The target is an MvdD family ATP-grasp ribosomal peptide maturase from Rhodospirillales.

Target sequence: MTILIVASTEDSWTADAVHESLLADGADAVRLVTDHFPLSVRMAAHSGNAGENARLFIDGRTIDLASVSAVWHRRWRTAATVTSLDIPDDVRQAIQRESTASLEGVVGALPCFHLDQPATIARARNRPLQLALARQLGIEVPRTLTTNSPQDALSFFDECNGDVVVKMLSSFSVRDESGHDQVVMTNRVTSEHLRKIDTLSKCPMTFQERIPKSMELRITVVGCEIFAASVESGLEPTAETDFRRGFVKLSQHWKPYRLPPEFAERLLAFMDALQMNYGAIDVIVTPDGRYVFLEDNPVGQFGWVEHATGMPIARTIARLLTGGVQRRVDLPTVSCNLGSFARSAN

Starting minibinder sequence: MEEVRRELAERLERLLERYHEEGKINSEIFGHILAFFIWLAEKARSEEEIRRLYDEIARFVRGYIASGKTFQDEEAMIDVDRLMARLEREF

Here is the predicted structure of the unmutated complex.
Amino acid sequence: MTILIVASTEDSWTADAVHESLLADGADAVRLVTDHFPLSVRMAAHSGNAGENARLFIDGRTIDLASVSAVWHRRWRTAATVTSLDIPDDVRQAIQRESTASLEGVVGALPCFHLDQPATIARARNRPLQLALARQLGIEVPRTLTTNSPQDALSFFDECNGDVVVKMLSSFSVRDESGHDQVVMTNRVTSEHLRKIDTLSKCPMTFQERIPKSMELRITVVGCEIFAASVESGLEPTAETDFRRGFVKLSQHWKPYRLPPEFAERLLAFMDALQMNYGAIDVIVTPDGRYVFLEDNPVGQFGWVEHATGMPIARTIARLLTGGVQRRVDLPTVSCNLGSFARSAN
Amino acid sequence: MEEVRRELAERLERLLERYHEEGKINSEIFGHILAFFIWLAEKARSEEEIRRLYDEIARFVRGYIASGKTFQDEEAMIDVDRLMARLEREF
């Protein structure tokens, strides 16, 4: 039984934590550093009427892909090392495209457990889809507008009583009354900024009503396990200042949080609708106790949450990969029925 | 050395918190950078190494914000991970 860790040279301590936990359980954990394909990692994959077989050659070891029982899709950076070759740009891009299609195709086709399939992850990244699914499941979401129409943005701003945030790529400029451009570095946008923004008509943006918060939640879902952590929002400057003076560790700010069971069930149903085993979900708790979903990062970082709270997220990921804890979404092996998976109610 | 780790962790936390309150960094990246500092500083062999680690991370954070980019998306997380991988190899 081999657990394949799809990884990158950019990975560090959190990938190591899962890898070490797999080794401690006696699993044969193999790290596929995708950056090194095709230059120093080799692959041979055969298809035909006689069936499929494939192997990888990593660091002098031959890995029979038929022995792989689970794949952890931690990070794909296929062929990133090709950028160091002194070759024409169009040739480099062609190598990267073909390497990506080949390696990701062969690994993704393995008839085993995947945490989580790249195509399913890509669907789960869809922000409008996340909001629609959450709402349909009775999870509160903020009013949200995605637009390239300045008029619609201004109407939305008025509709939200001027209390709007924006999801920006990096920055945008607005022209002040003296004719100089001002760079907006915050999420808050005024109606005057919107009236002067030529960039909006050329580049769509996403605007959300601002949700007042008493705390922020980061909720890491691993199969059937939910690891919720909270941080209290900044209060009056005096209270916040006093609170922060005594803290030197991350754990003094973020704490384990117990979700209401009904809300937890709705989040698991949300994961089922996305067909995902892993997600890093951001939620606001309002002063009047409402839980407002902001977003799900289907490849979100868990290490800082685990470091801050002691919750065993890496260990649980490793157990999900070995089958030591229950999976919610398990792609079919040769013996599995896709119809049953597709008809799953939750 | 424990006192230096604590002092610099608090200093880094204050820097990140200021940017977070200004909406320039999200909680995920904030937590990820701070946890990495604490984790790698435990492996340092001298107070000079801890101070150098702090300086590298603080310079990166300030430079990233000064460039007009935000620490709020997947591209920013990739850039952070790239820094971390480099620093881990150096220590």

All structures and binding effects described here are computed, and only experiments could confirm them.

## Design 1: Arg6→Trp

Arg6, in helix 1 of the binder, has no lasting contact with the target. With tryptophan in its place, predicted affinity is essentially unchanged. The indole rests against target Val248 and Lys249, apparently too peripheral a contact to matter. The starting design remains the incumbent, the best so far and the basis for the next mutation.

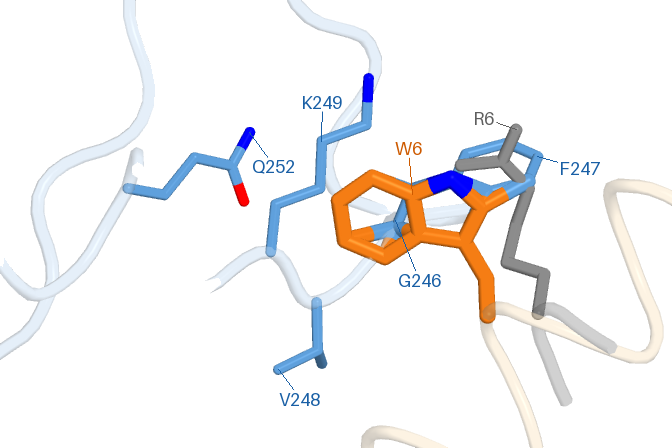
Arg6→Trp beside target Phe247, Val248 and Lys249, with the old side chain gray, the new one orange and target residues blue. Each close-up shows one of several predicted models, with close polar atoms joined by dashes; the text goes by what most predictions agree on, which may be fewer bonds.

## Design 2: Glu22→Arg

This mutation reverses the charge of binder Glu22, a helix 1 residue that grazes target Met185. It is predicted to weaken binding and is dropped. The complex can no longer be modelled reliably, and so faint an original contact does not explain the loss.

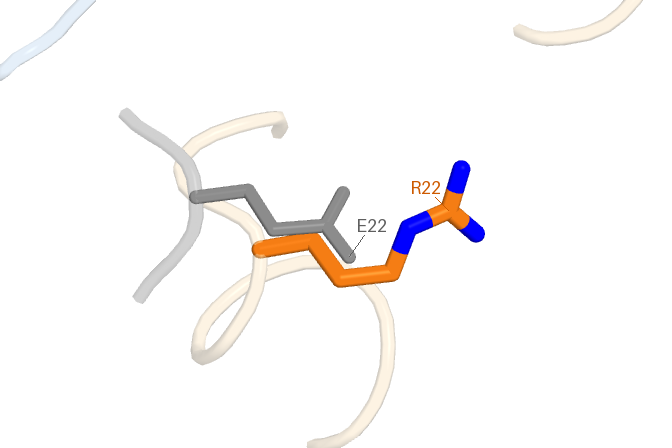
Glu22→Arg, with no target residue near enough to be drawn.

## Design 3: Asp81→Tyr

Binder Asp81, in helix 4, lies against target Arg75, forming a salt bridge with it and a hydrogen bond with target Gln301. The tyrosine variant is expected to be a much weaker binder than the incumbent. It finds no dependable position on the target. Loss of the negative charge is a likely cause, and the bulky ring may also fit poorly.

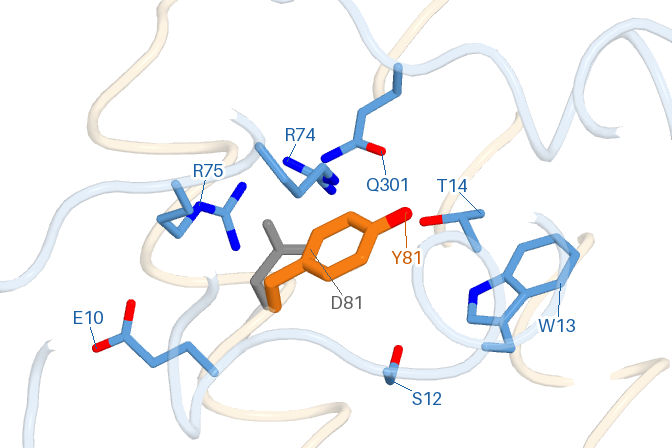
Asp81→Tyr laid onto the incumbent's pose, near target Glu10, Arg75 and Gln301.

## Design 4: Trp39→Tyr

In binder helix 2, Trp39 packs against target Trp13. Exchanging it for tyrosine leaves predicted affinity about the same, and the incumbent stands. Tyr39 keeps the contact, while binder Thr70 comes to touch target Met185. A smaller aromatic ring seems sufficient here.

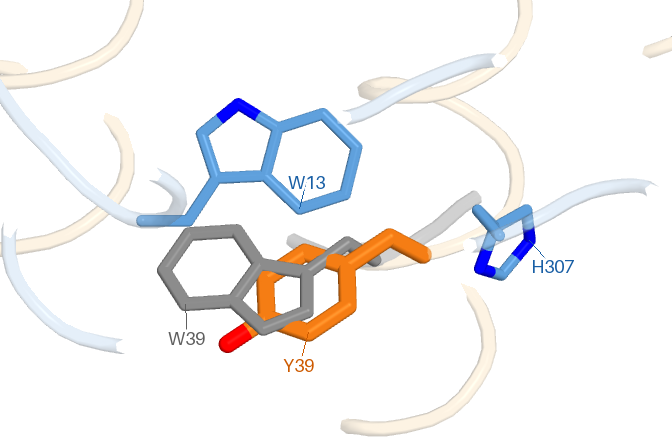
Trp39→Tyr with target Trp13 and His307.

## Design 5: Trp39→Asn/Met77→Thr

Smaller polar residues replace binder Trp39, which meets target Trp13, and Met77 of helix 4, which meets target Gln301. Predicted affinity is lower than the incumbent's, and neither mutation is kept. The binding arrangement becomes uncertain. Loss of nonpolar packing is a plausible reason, but the effect cannot be assigned to either position.

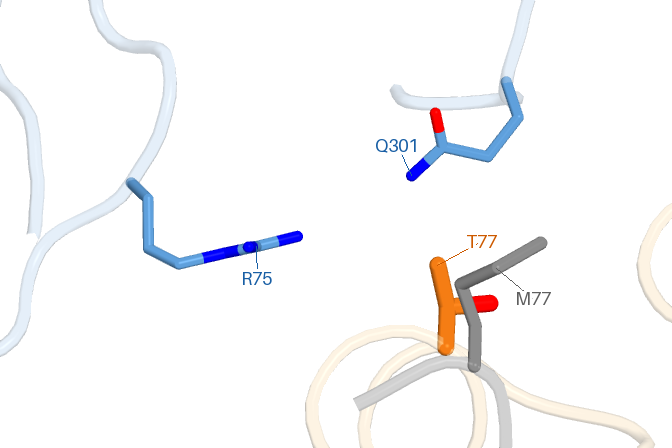
Met77→Thr with target Arg75 and Gln301.

## Design 6: Arg6→Glu

Binder Arg6, which lacks a steady partner on the target, now takes the opposite charge. The design is expected to bind about as well as the incumbent, which is retained. Glutamate also stays free of the target. Since basic, acidic and aromatic residues perform alike, this position probably contributes little in the starting pose.

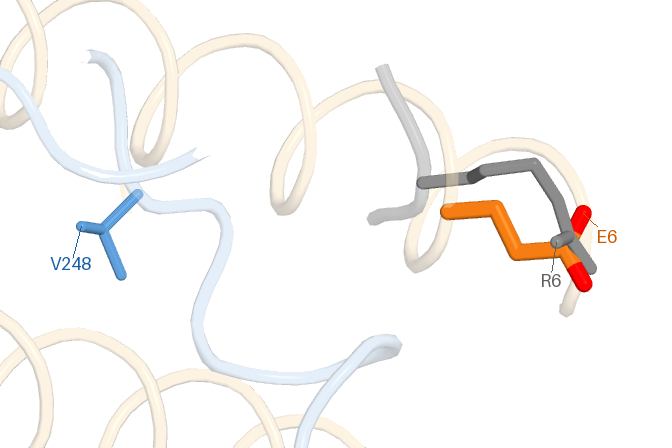
Arg6→Glu with target Val248.

## Design 7: Arg82→Ala

Arg82 of binder helix 4 contacts target Glu10 and forms a salt bridge with it, but also sits near the like charge of target Arg77. Trimming it to alanine is predicted to make little difference, so arginine stays.

Ala82 still touches target Glu10 in a shifted pose, where binder Ile78 takes over from Ala85 against that same glutamate. Binder Glu74 gains a salt bridge to target Arg75, and binder Glu13 reaches target Lys249. These contacts and the relief of repulsion may offset the lost ion pair.

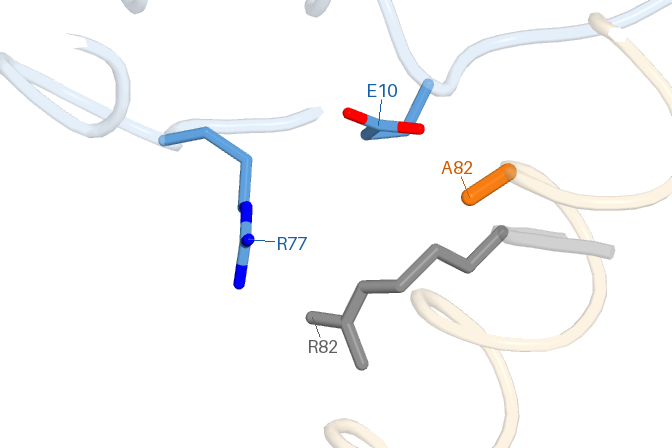
Arg82→Ala with target Glu10 and Arg77.

## Design 8: Leu34→Arg/Phe36→Asp

Two hydrophobic residues of binder helix 2 become charged: Leu34, which brushes target Leu250, and Phe36, which leans on target Trp13. Predicted affinity is comparable to the incumbent's, and the pair is not carried forward.

Arg34 hydrogen-bonds to the backbone of target Gln252, and Asp36 to target Trp13. As the binder moves, its His20 gains a hydrogen bond to Gln252, while its His32 and Ala35 leave Trp13. Polar contacts appear to compensate for lost packing, although the separate effects of the mutations are unknown.

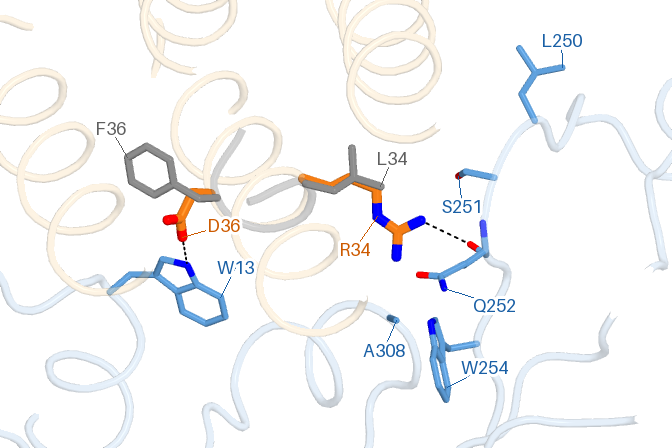
Leu34→Arg/Phe36→Asp with target residues including Trp13, Leu250 and Gln252.

## Design 9: Asp81→Ala

Alanine removes the carboxylate through which binder Asp81 engages target Arg75 and Gln301. The mutation is predicted to weaken binding greatly and is discarded. As with tyrosine, no well-defined complex emerges. Because a small and a large replacement both fare badly, the missing salt bridge and hydrogen bond are a likelier explanation than crowding alone.

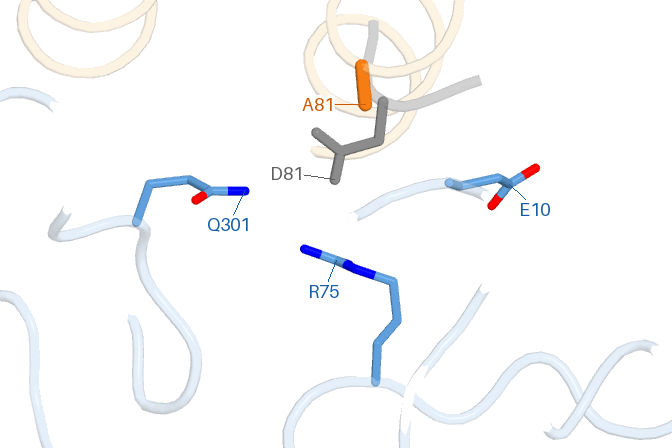
Asp81→Ala with target Glu10, Arg75 and Gln301.

## Design 10: Ala35→Gly

Binder Ala35, in helix 2, sits among the rings of target Trp13, Trp304 and His307. Without its methyl group, predicted affinity is much the same, and the incumbent holds. Glycine only skims the tryptophans, but binder Glu42 gains a hydrogen bond to target His307 and binder Glu88 meets target Trp13, perhaps making up the difference.

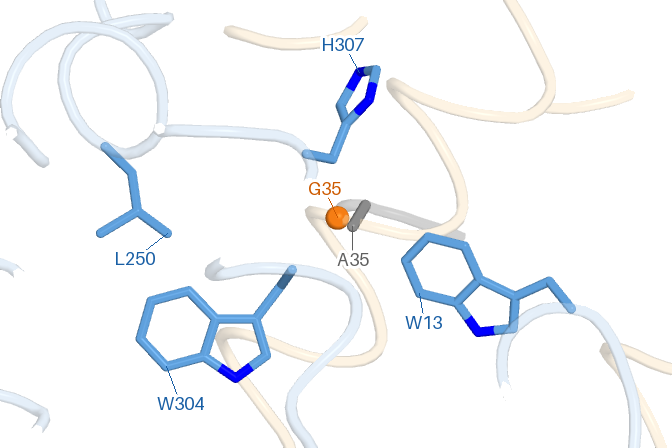
Ala35→Gly with target Trp13, Leu250, Trp304 and His307.

## Design 11: Gly31→Asn

A turn earlier in binder helix 2, Gly31 makes only glancing contact with target Trp304. The asparagine variant is expected to be a stronger binder and becomes the incumbent.

Asn31 lies against the Trp304 indole, probably filling space that glycine leaves empty. The pose also adjusts, bringing binder Ile78 onto target Glu10 and letting binder Glu88 hydrogen-bond to target Ser12. Part of the gain may therefore arise far from the mutation.

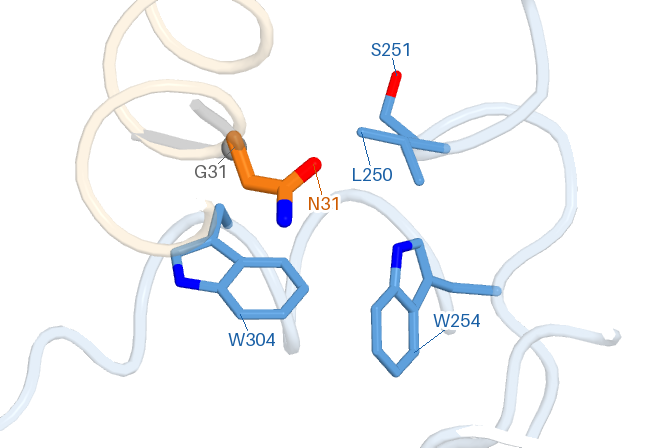
Gly31→Asn with target Leu250, Ser251, Trp254 and Trp304.

## Design 12: Arg14→Lys/Asn31→Asp

In the new incumbent, Arg14 of helix 1 has no consistent target contact, and Asn31 rests on target Trp304. With lysine and aspartate at these positions, predicted affinity is far lower, so both mutations are rejected.

Lys14 remains unengaged and Asp31 still meets Trp304. Binder Ala9 and Glu10 gain contact with target Val248, but the binder loses the packing of Glu28 on target Gln301, that of Ile38 on target His307, and the hydrogen bond from Glu88 to target Ser12. A carboxylate may be costly to desolvate beside an indole, though a contribution from Lys14 cannot be excluded.

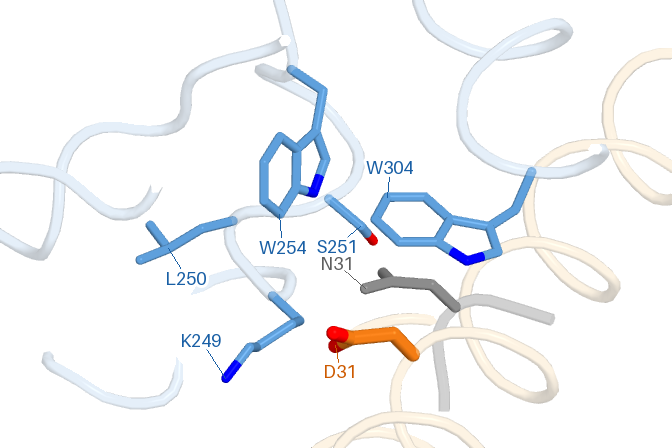
Asn31→Asp with target residues including Leu250, Trp254 and Trp304.

## Design 13: Glu13→Leu

Binder Glu13, in helix 1, lies against the nonpolar side chain of target Val248. Leucine here is predicted to strengthen binding, and it joins Asn31 in the incumbent.

The binder resettles with Leu13 against target Pro237, Leu250 and Gln252. Binder Arg6 and Glu10 now reach target Ala239, and binder Ile38 reaches target Phe247. A hydrocarbon side chain probably suits this largely nonpolar patch because it can pack there without burying a charge.

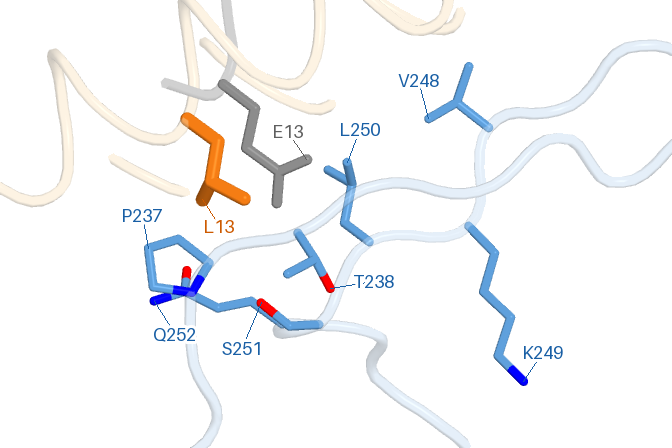
Glu13→Leu with target residues including Pro237, Val248, Leu250 and Gln252.

## Design 14: Ile38→Lys/Glu88→Gln

Ile38 of binder helix 2 contacts target Phe247, Leu250 and His307. Glu88 of helix 4 hydrogen-bonds to target Ser12 but lies near the negative charge of target Asp16. Predicted affinity is higher with the two mutations, and both enter the incumbent.

Lys38 retains only the His307 contact. Gln88 packs against target Trp13 and hydrogen-bonds to its backbone and to Asp16. In the altered pose, binder Glu17 meets target Phe247 and binder Asp81 packs against target Arg75, while the helix 1 contacts with target Ala239 and Pro237 lapse. Turning a repulsion into a hydrogen bond is a plausible source of the gain, but neither mutation is tested alone.

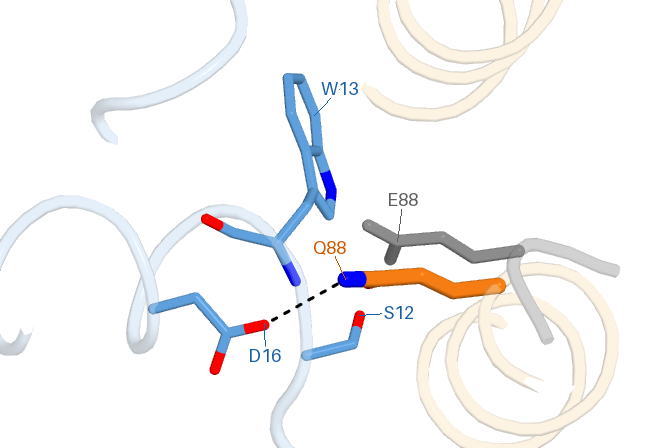
Glu88→Gln with target Ser12, Trp13 and Asp16.

## The resulting binder

Design 14 is the best overall, carrying Glu13→Leu/Gly31→Asn/Ile38→Lys/Glu88→Gln. It is expected to be a much stronger binder than the starting design, and its interface is modelled with confidence.

Final sequence: MEEVRRELAERLLRLLERYHEEGKINSEIFNHILAFFKWLAEKARSEEEIRRLYDEIARFVRGYIASGKTFQDEEAMIDVDRLMARLQREF

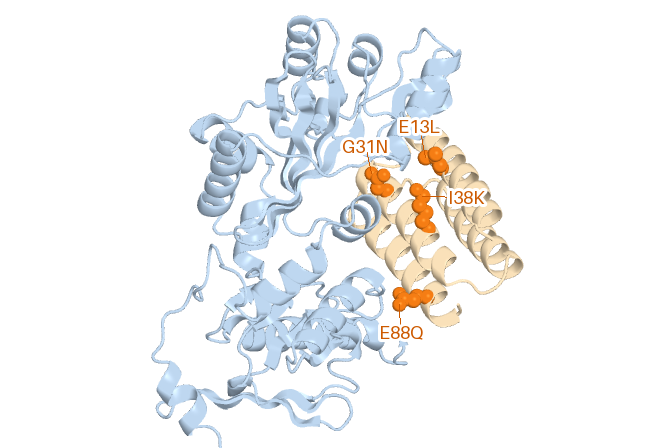
The final complex, with the target pale blue, the binder pale orange and side chains that differ from the start as orange spheres.

The predictions favor a binder that pairs acidic side chains with the target's arginines and covers its aromatic rings. The clearest requirement is aspartate at binder position 81, facing target Arg75 and Gln301. Binder Glu28 and Glu74 form further salt bridges to target Arg218 and Arg125, respectively, although neither is tested by mutation.

Binder helix 2 covers target Trp13, Trp304 and His307. Here the predictions favor a neutral amide at position 31, and accept tryptophan or tyrosine at 39 and alanine or glycine at 35. They also prefer leucine to glutamate at binder position 13, and favor a neutral hydrogen-bonding residue at 88 in combination with lysine at 38. Binder positions 6 and 82 tolerate the replacements tried.

The changes to avoid, on these predictions, are loss of the binder's Asp81 carboxylate, arginine at 22, small polar residues at 39 and 77 together, and aspartate at 31, at least when accompanied by lysine at 14.